# Side-chain replacements in a nanobody against fungal calmodulin

The target is fungal calmodulin: MASANYREAFALFDKRGTQRVQKESLGDLLRACGQNPTLAEIKELELNAGAEFDFETFSKILNRPGGFRDPGEPGEYCRGFQVFDKDMTGFIGVGQLRYILTNLGEKMSDDEVDELLKAVNVSSGEINYIDLVNTVLAN

The starting nanobody, numbered sequentially along its chain, is: EVQLVESGGGLVQPGRSLTLSCAASGFTFSDYIMGWYRQAPGKQRELVAAILFDLPFYADSVKGRFTISRDNAKNSIYLQMNSLRPEDTALYYCAARHIYSRDLVYWGQGTQVTVSS

Structure prediction before any mutation:
């Protein structure tokens, strides 16, 4: 069963042998167990976990609704962009995209954003962020 | 022919619940963002809730009160509206927005929801 693998992963991150893992390792531990949380999601989960957490607490976090979603599922990554797309059209302006990518989440440099924009189709100063997430950012 | 048929609207008292339904046909359901929009008299149409694949999105004014859901086998979406308030009074539209084509959107005729004592 997958439960034995989760305990083994937890034990690897328990560097001090205390049966507790530091909150700063929560994201890496979740990824080791097959989840793909965003940085914003990890920060929120860390607040709920406390400075250190045991396996029981980790197991609750691991089994949360939506924790085991298909890697690269575009809807999960679209949440941050939707804040700027109140009508849920699927499109945002290139300037808004640059702001989001350079100032929110895992901050990209302006050079990294420039390279990303070369890889995607920009139409009339707008970009389909669902397509962007599905083809570029989910990899 | 594309059709979006809403149902379930009506007159209800504040604090009560309604469920709206929208049956869709004539397009590949999985290629569309399905959603509920509303328009009160003299106001602009606004998004209430949308569902991209299986992920729901909500306007701030309805979070915690409304729940959108999707049944792919029936090509339908639903809007469970709890704790209704007079300001929720509006004509509610089902809409289908193509994920990859900005201008490709279909609208239903709307179903009236009226919340008054």

All structures and binding effects described here are computed estimates, which only experiments could confirm.

## L55E and F57L

In the binder's CDR2 loop, L55 rests against target G75 and E76, while F57 meets target R79, Q82 and M88. What happens when they become glutamate and leucine, respectively?

The mutant ranks worse, and the starting design remains the incumbent, the best so far. No reliable bound structure emerges. A negative charge near target E76 may be unwelcome, or the broad aromatic ring may be missed.

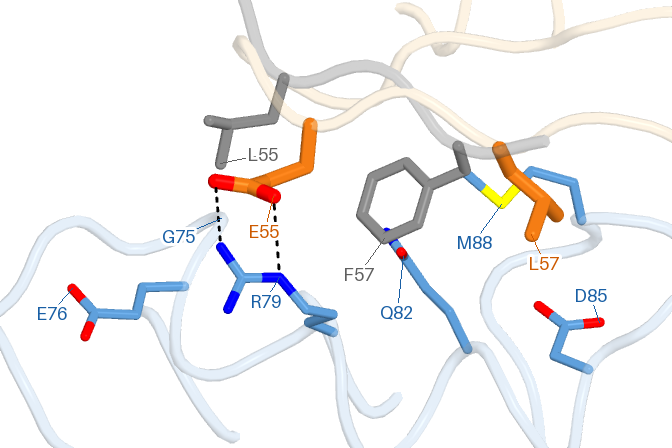
L55E and F57L near target E76, R79 and M88, with old side chains gray, new ones orange and target residues blue. These views use one predicted model apiece and draw its polar contacts as dashes; the text follows the consensus of the predictions, so the two can differ.

## F53L

Binder F53, also in CDR2, lies against target P74. Can leucine, another hydrophobic residue, stand in for it?

The calculation disfavors the replacement and cannot place the binder with confidence. Aromatic rings often stack well on proline, so leucine plausibly offers P74 a poorer surface in this version of the loop.

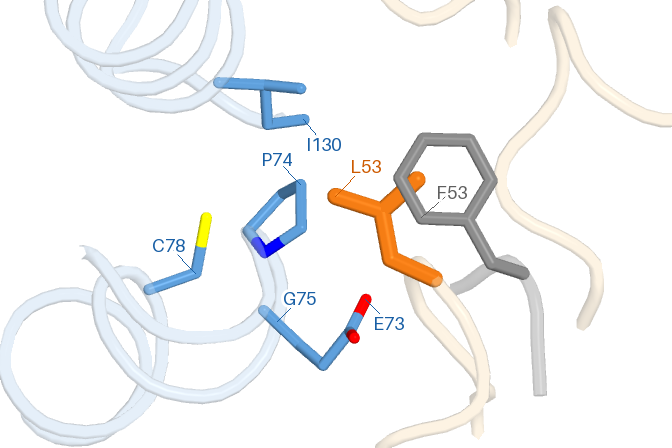
F53L beside target P74, G75 and I130.

## L55N and I99M

Binder L55 touches target G75 and E76. In CDR3, I99 contacts target I130 and makes a backbone hydrogen bond to target N128. How does a mutant with asparagine at 55 and methionine at 99 fare?

It comes out ahead in the prediction and becomes the incumbent, carrying both replacements forward. N55 hydrogen-bonds to target R79, Q82 and the backbone of G75, while M99 keeps isoleucine's contacts. Binder L52 also gains contact with target Q82 and Y129. An amide can both donate and accept hydrogen bonds, making N55 a plausible contributor, though its effect is not isolated.

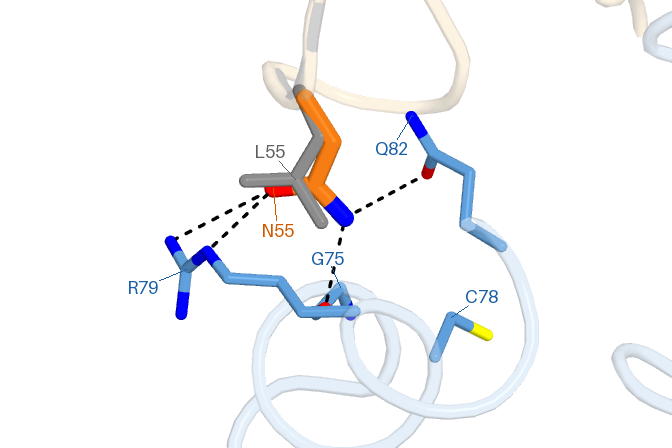
L55N among target G75, R79 and Q82, with the old binder laid onto the new pose.

## N55V and M99Y

Binder N55 now bonds to target G75, R79 and Q82, and M99 sits against target I130. Do valine at 55 and tyrosine at 99 suit these sites?

This mutant ranks far worse, with no dependable pose. Valine has no side-chain group for hydrogen bonding, and tyrosine is bulkier and stiffer than methionine. Either could be responsible.

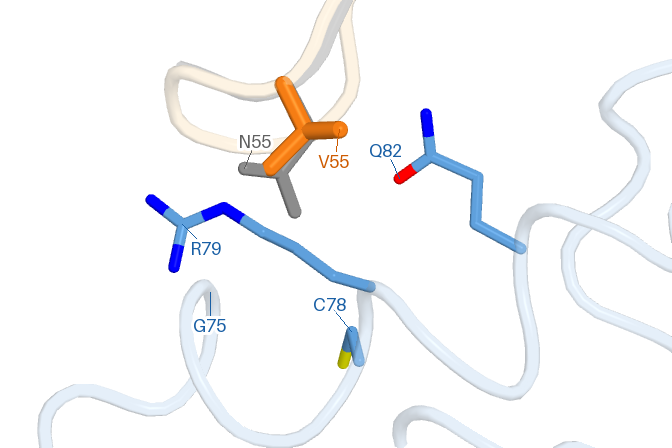
N55V overlaid on the earlier pose near target G75, R79 and Q82.

## R97H and Y100K

In CDR3, R97 touches target T89, while Y100 lies against target I130 and D131 and hydrogen-bonds to N134. What follows from histidine at 97 and lysine at 100?

The pair is strongly disfavored by the calculation, and the binder's placement is uncertain. Lysine could in principle pair with target D131, but that may not repay the loss of tyrosine's ring and hydroxyl. Histidine also lacks arginine's reach.

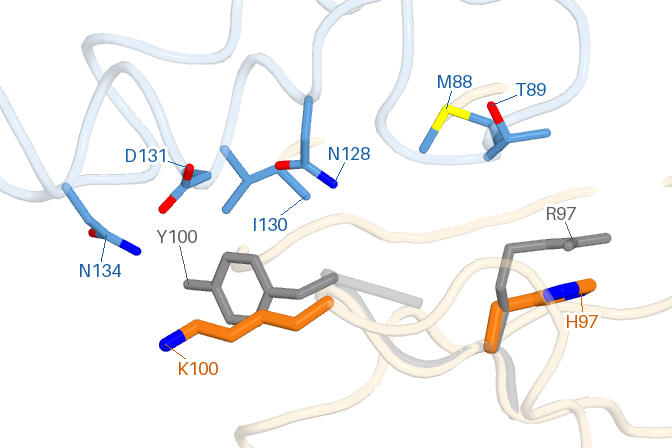
R97H and Y100K overlaid near target T89, D131 and N134.

## L52R and M99F

Binder L52 nestles against target Q82, Y129 and I130, sharing I130 with binder M99. How do arginine at 52 and phenylalanine at 99 compare?

They come out far behind in the prediction, leaving no trustworthy structure to inspect. A long, charged arginine probably fits poorly in leucine's largely nonpolar site, although the ring at 99 may add to the cost.

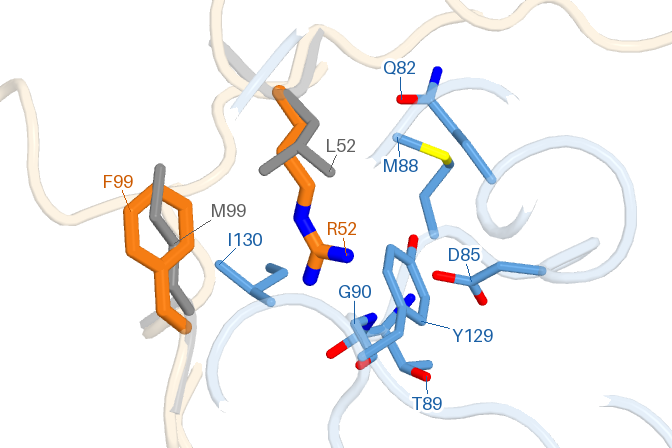
L52R and M99F overlaid near target Q82, Y129 and I130.

## N55L, F57N and M99L

Binder N55 bonds to target G75, R79 and Q82, F57 touches target K86 and M88, and M99 meets target N128 and I130. What if 55 and 99 become leucine while 57 becomes asparagine?

The mutant ranks about level with the incumbent, which stays. L55 lies against target C78, R79 and Q82 without hydrogen bonds, and L99 preserves methionine's contacts. N57 keeps target M88 and bonds to the backbone of D85. Further hydrogen bonds join binder D31 and H98 to target N36, and binder S101 to target D28. These gains may offset the bonds lost at 55.

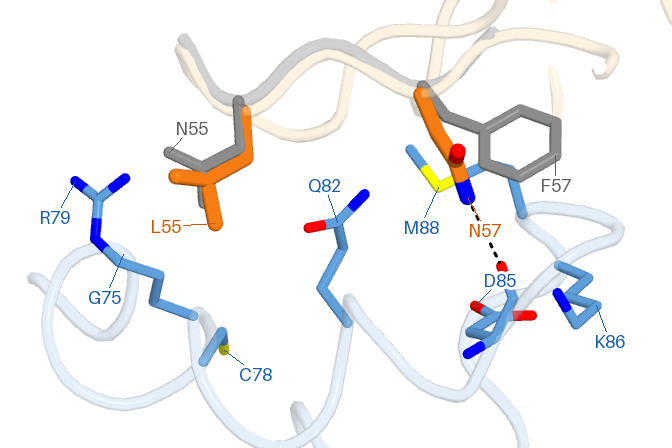
N55L and F57N near target R79, Q82, D85 and M88.

## L52I, N55S and R102I

Binder L52 contacts target Q82, Y129 and I130, and N55 bonds to target G75, R79 and Q82. In CDR3, R102 leans on target F91 and forms a salt bridge with E126. Can isoleucine at 52 and 102, with serine at 55, fill these roles?

The combination ranks far worse and yields no convincing pose. Isoleucine cannot form a salt bridge at 102, its branching may fit poorly at 52, and serine may be too short to reach all of asparagine's partners.

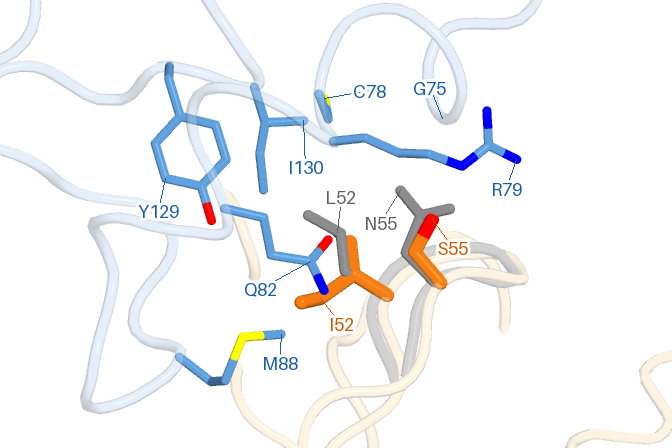
N55S and L52I overlaid near target R79, Q82 and I130.

## L52M, Y100H and R102K

Binder L52 touches target Q82, Y129 and I130; Y100 meets target I130, D131 and N134; and R102 engages target F91 and E126. What results when each gives way to a chemical relative: methionine, histidine and lysine, in that order?

The prediction puts this mutant behind. M52 keeps the same neighbors, and K102 retains F91 and the salt bridge while adding target T89. H100 hydrogen-bonds to D131 but loses I130 and N134. The smaller ring is a reasonable suspect, though the other replacements may matter too.

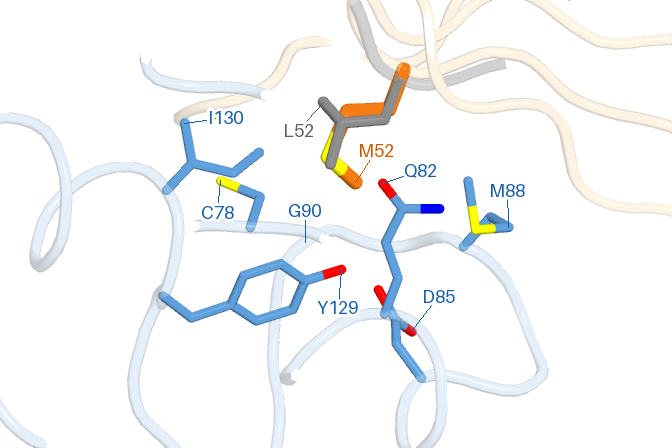
L52M beside target Q82, Y129 and I130.

## D31L

Binder D31, in CDR1, has no lasting contact with the target. Does leucine here make a difference?

The calculation favors it, and D31L joins the incumbent. L31 settles against target D28 and R31, while binder H98 gains packing and a hydrogen bond with D28. Leucine can cover the carbon portions of charged side chains, and removing a negative charge near target D28 may also help.

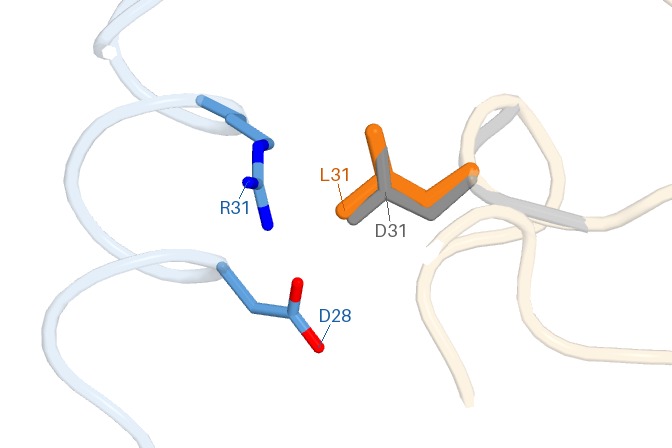
D31L beside target D28 and R31.

## F53V

Binder F53 now spans target P74, G75 and I130. How does the smaller valine perform?

It ranks worse. Of those partners V53 keeps only P74, and the binder moves. Binder T28 and S30 find new contacts, but L31 leaves target D28 and R31, and L52 leaves target Y129. With the rest of CDR2 unchanged, the gains apparently fall short of the lost packing.

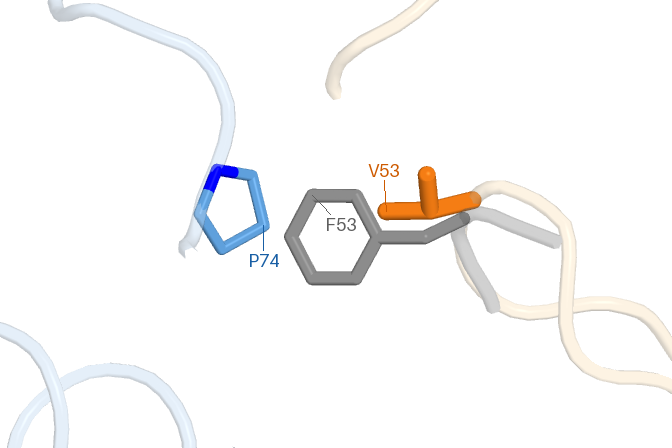
F53V beside target P74.

## L31K, F53T and Y100D

Binder L31 touches target D28 and R31, and F53 covers target P74, G75 and I130. Binder Y100 contacts target R31, L39, I130, D131 and N134. What do lysine at 31, threonine at 53 and aspartate at 100 bring?

The mutant comes out far behind in the prediction, without a reliable pose. Much nonpolar surface disappears at once, and the new charges may meet like ones: binder K31 near target R31, and binder D100 near target D131.

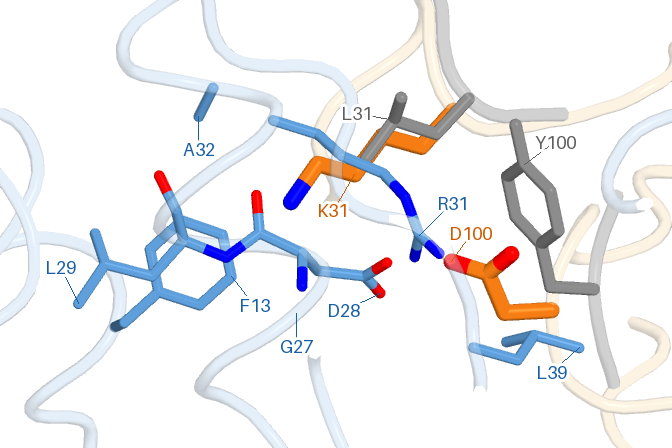
Y100D and L31K overlaid near target D28, R31 and L39.

## N55L and M99Y

Binder N55 still bonds to target G75, R79 and Q82, and M99 meets target N128 and I130. Where does leucine at 55 rank when paired with tyrosine at 99?

It ranks far worse than the incumbent. Y99 keeps methionine's partners and adds a hydrogen bond to target N36, but L55 offers only packing, against target C78, R79 and Q82. Binder L31 also loses target D28 and R31. The new bond seems insufficient to cover these losses.

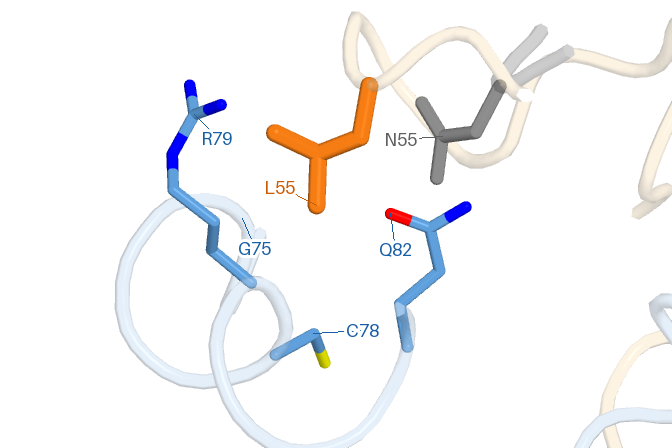
N55L among target G75, C78, R79 and Q82.

## N55L

What if binder N55, with its hydrogen bonds to target G75, R79 and Q82, becomes leucine and nothing else changes?

The calculation strongly disfavors this replacement. L55 only grazes the target, the binder shifts, and L31 and L52 lose contacts. This isolates position 55 and suggests that its hydrogen bonds help position the whole binder. The earlier level result with N55L came before D31L and alongside F57N and M99L, a setting that may have compensated.

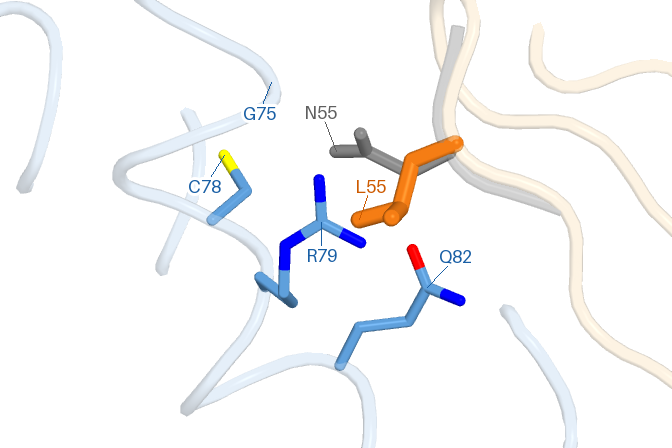
N55L near target G75, R79 and Q82, with the old binder laid onto the new pose.

## L52D

Binder L52 sits against target Q82, Y129 and I130. Can aspartate, similarly branched but charged, take its place?

The mutant ranks far worse, and its bound arrangement is unresolved. The likely cost is stripping water from a carboxylate beside nonpolar target residues, while also giving up leucine's packing.

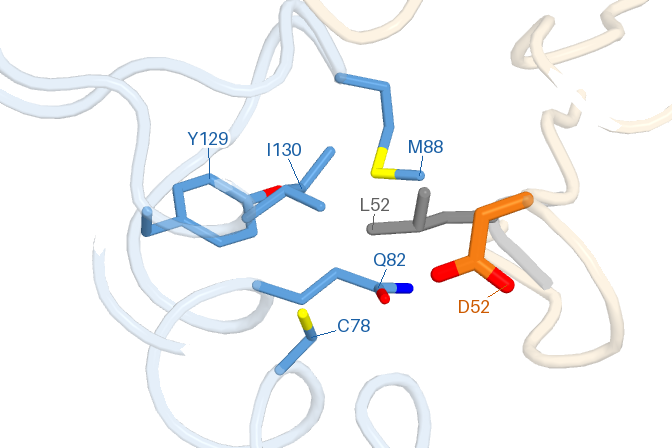
L52D overlaid near target C78, Y129 and I130.

## F53V, P56N and F57P

In CDR2, F53 covers target P74, G75 and I130, P56 brushes target Q82, and F57 rests on target M88. How does the loop fare with valine, asparagine and proline at these respective positions?

It comes out ahead in the prediction, and all three replacements enter the incumbent. The binder shifts: V53 now meets target R79, N56 only skims Q82, and P57 keeps M88. Binder L31 leaves target D28 and R31, while T28 and S30 hydrogen-bond to target N36 and E73, respectively. Since F53V alone ranks worse, its companions matter. Moving the backbone-restricting proline from 56 to 57 may reshape the loop in a way that accommodates valine.

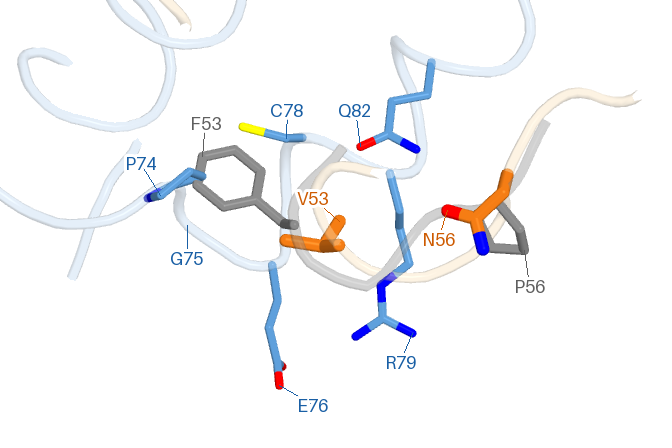
F53V and P56N near target P74, R79 and Q82.

## L52H and R102A

Binder L52 now contacts target P74, C78 and I130, while R102 still engages target F91 and E126. What is the effect of histidine at 52 and alanine at 102?

The pair is heavily disfavored by the calculation, which finds no credible pose. Histidine brings a polar ring to a hydrophobic site, and alanine cannot supply the salt bridge, so both may contribute.

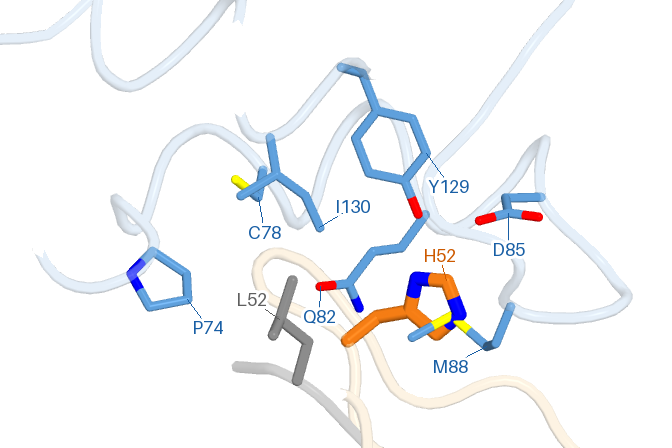
L52H overlaid near target P74, C78 and I130.

## N55L, M99L and L104S

Binder N55 bonds to target R79 and Q82, and M99 meets target P74, N128 and I130. Binder L104 lies against target F13 and D28, with a backbone hydrogen bond to the latter. What happens with leucine at 55 and 99 and serine at 104?

This mutant falls far behind in the prediction and cannot be placed reliably. Losing the amide at 55 may again be costly, and serine offers little surface to F13, but the individual effects cannot be separated.

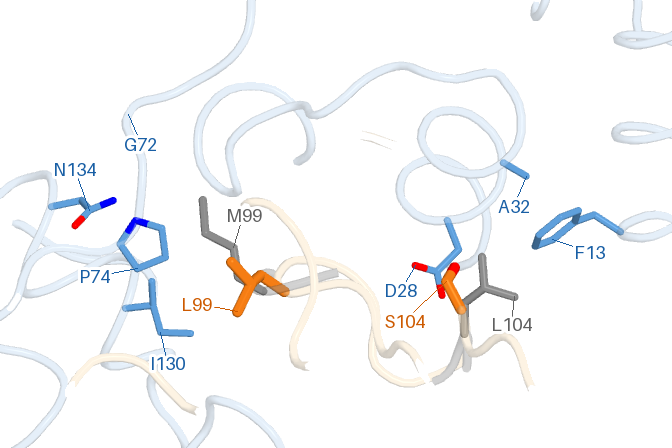
M99L and L104S overlaid near target F13, D28, P74 and I130.

## What the predictions favor against this target

The best design overall carries D31L, F53V, L55N, P56N, F57P and I99M. It ranks far better than the start and has a confidently predicted interface.

Its sequence is: EVQLVESGGGLVQPGRSLTLSCAASGFTFSLYIMGWYRQAPGKQRELVAAILVDNNPYADSVKGRFTISRDNAKNSIYLQMNSLRPEDTALYYCAARHMYSRDLVYWGQGTQVTVSS

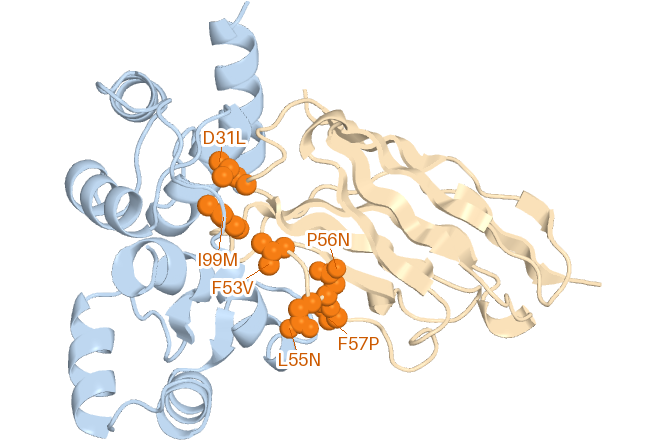
The final complex, with the target pale blue, the binder pale orange and side chains that differ from the start as orange spheres.

The predictions favor a hydrophobic center, with binder L52 and M99 against target P74 and I130, and binder I33, A50 and P57 around target M88. Leucine is the best-supported choice at 52, where aspartate alone ranks far worse. At 99, isoleucine, leucine and methionine all permit the backbone bond to target N128. Mutants with an aromatic residue there rank far worse, though always with another replacement.

Around this center, the modelled interface uses polar partners. Position 55 favors asparagine for bonding to target R79 and Q82, binder D54 pairs with target R79, and binder R102 reaches target E126 while lying on F91. The broad ring of binder Y100 and the nonpolar L104 extend the packing, although neither is varied alone. Leucine is favored over aspartate at binder 31, ending up against target N36, D70, P71 and E73.

The calculations argue against charge at 52, against simply exchanging the amide at 55 for a hydrophobic group, and against combinations that remove Y100 or R102. They also disfavor shrinking F53 by itself: valine there is favored only together with N56 and P57, so these CDR2 positions are best judged as a group.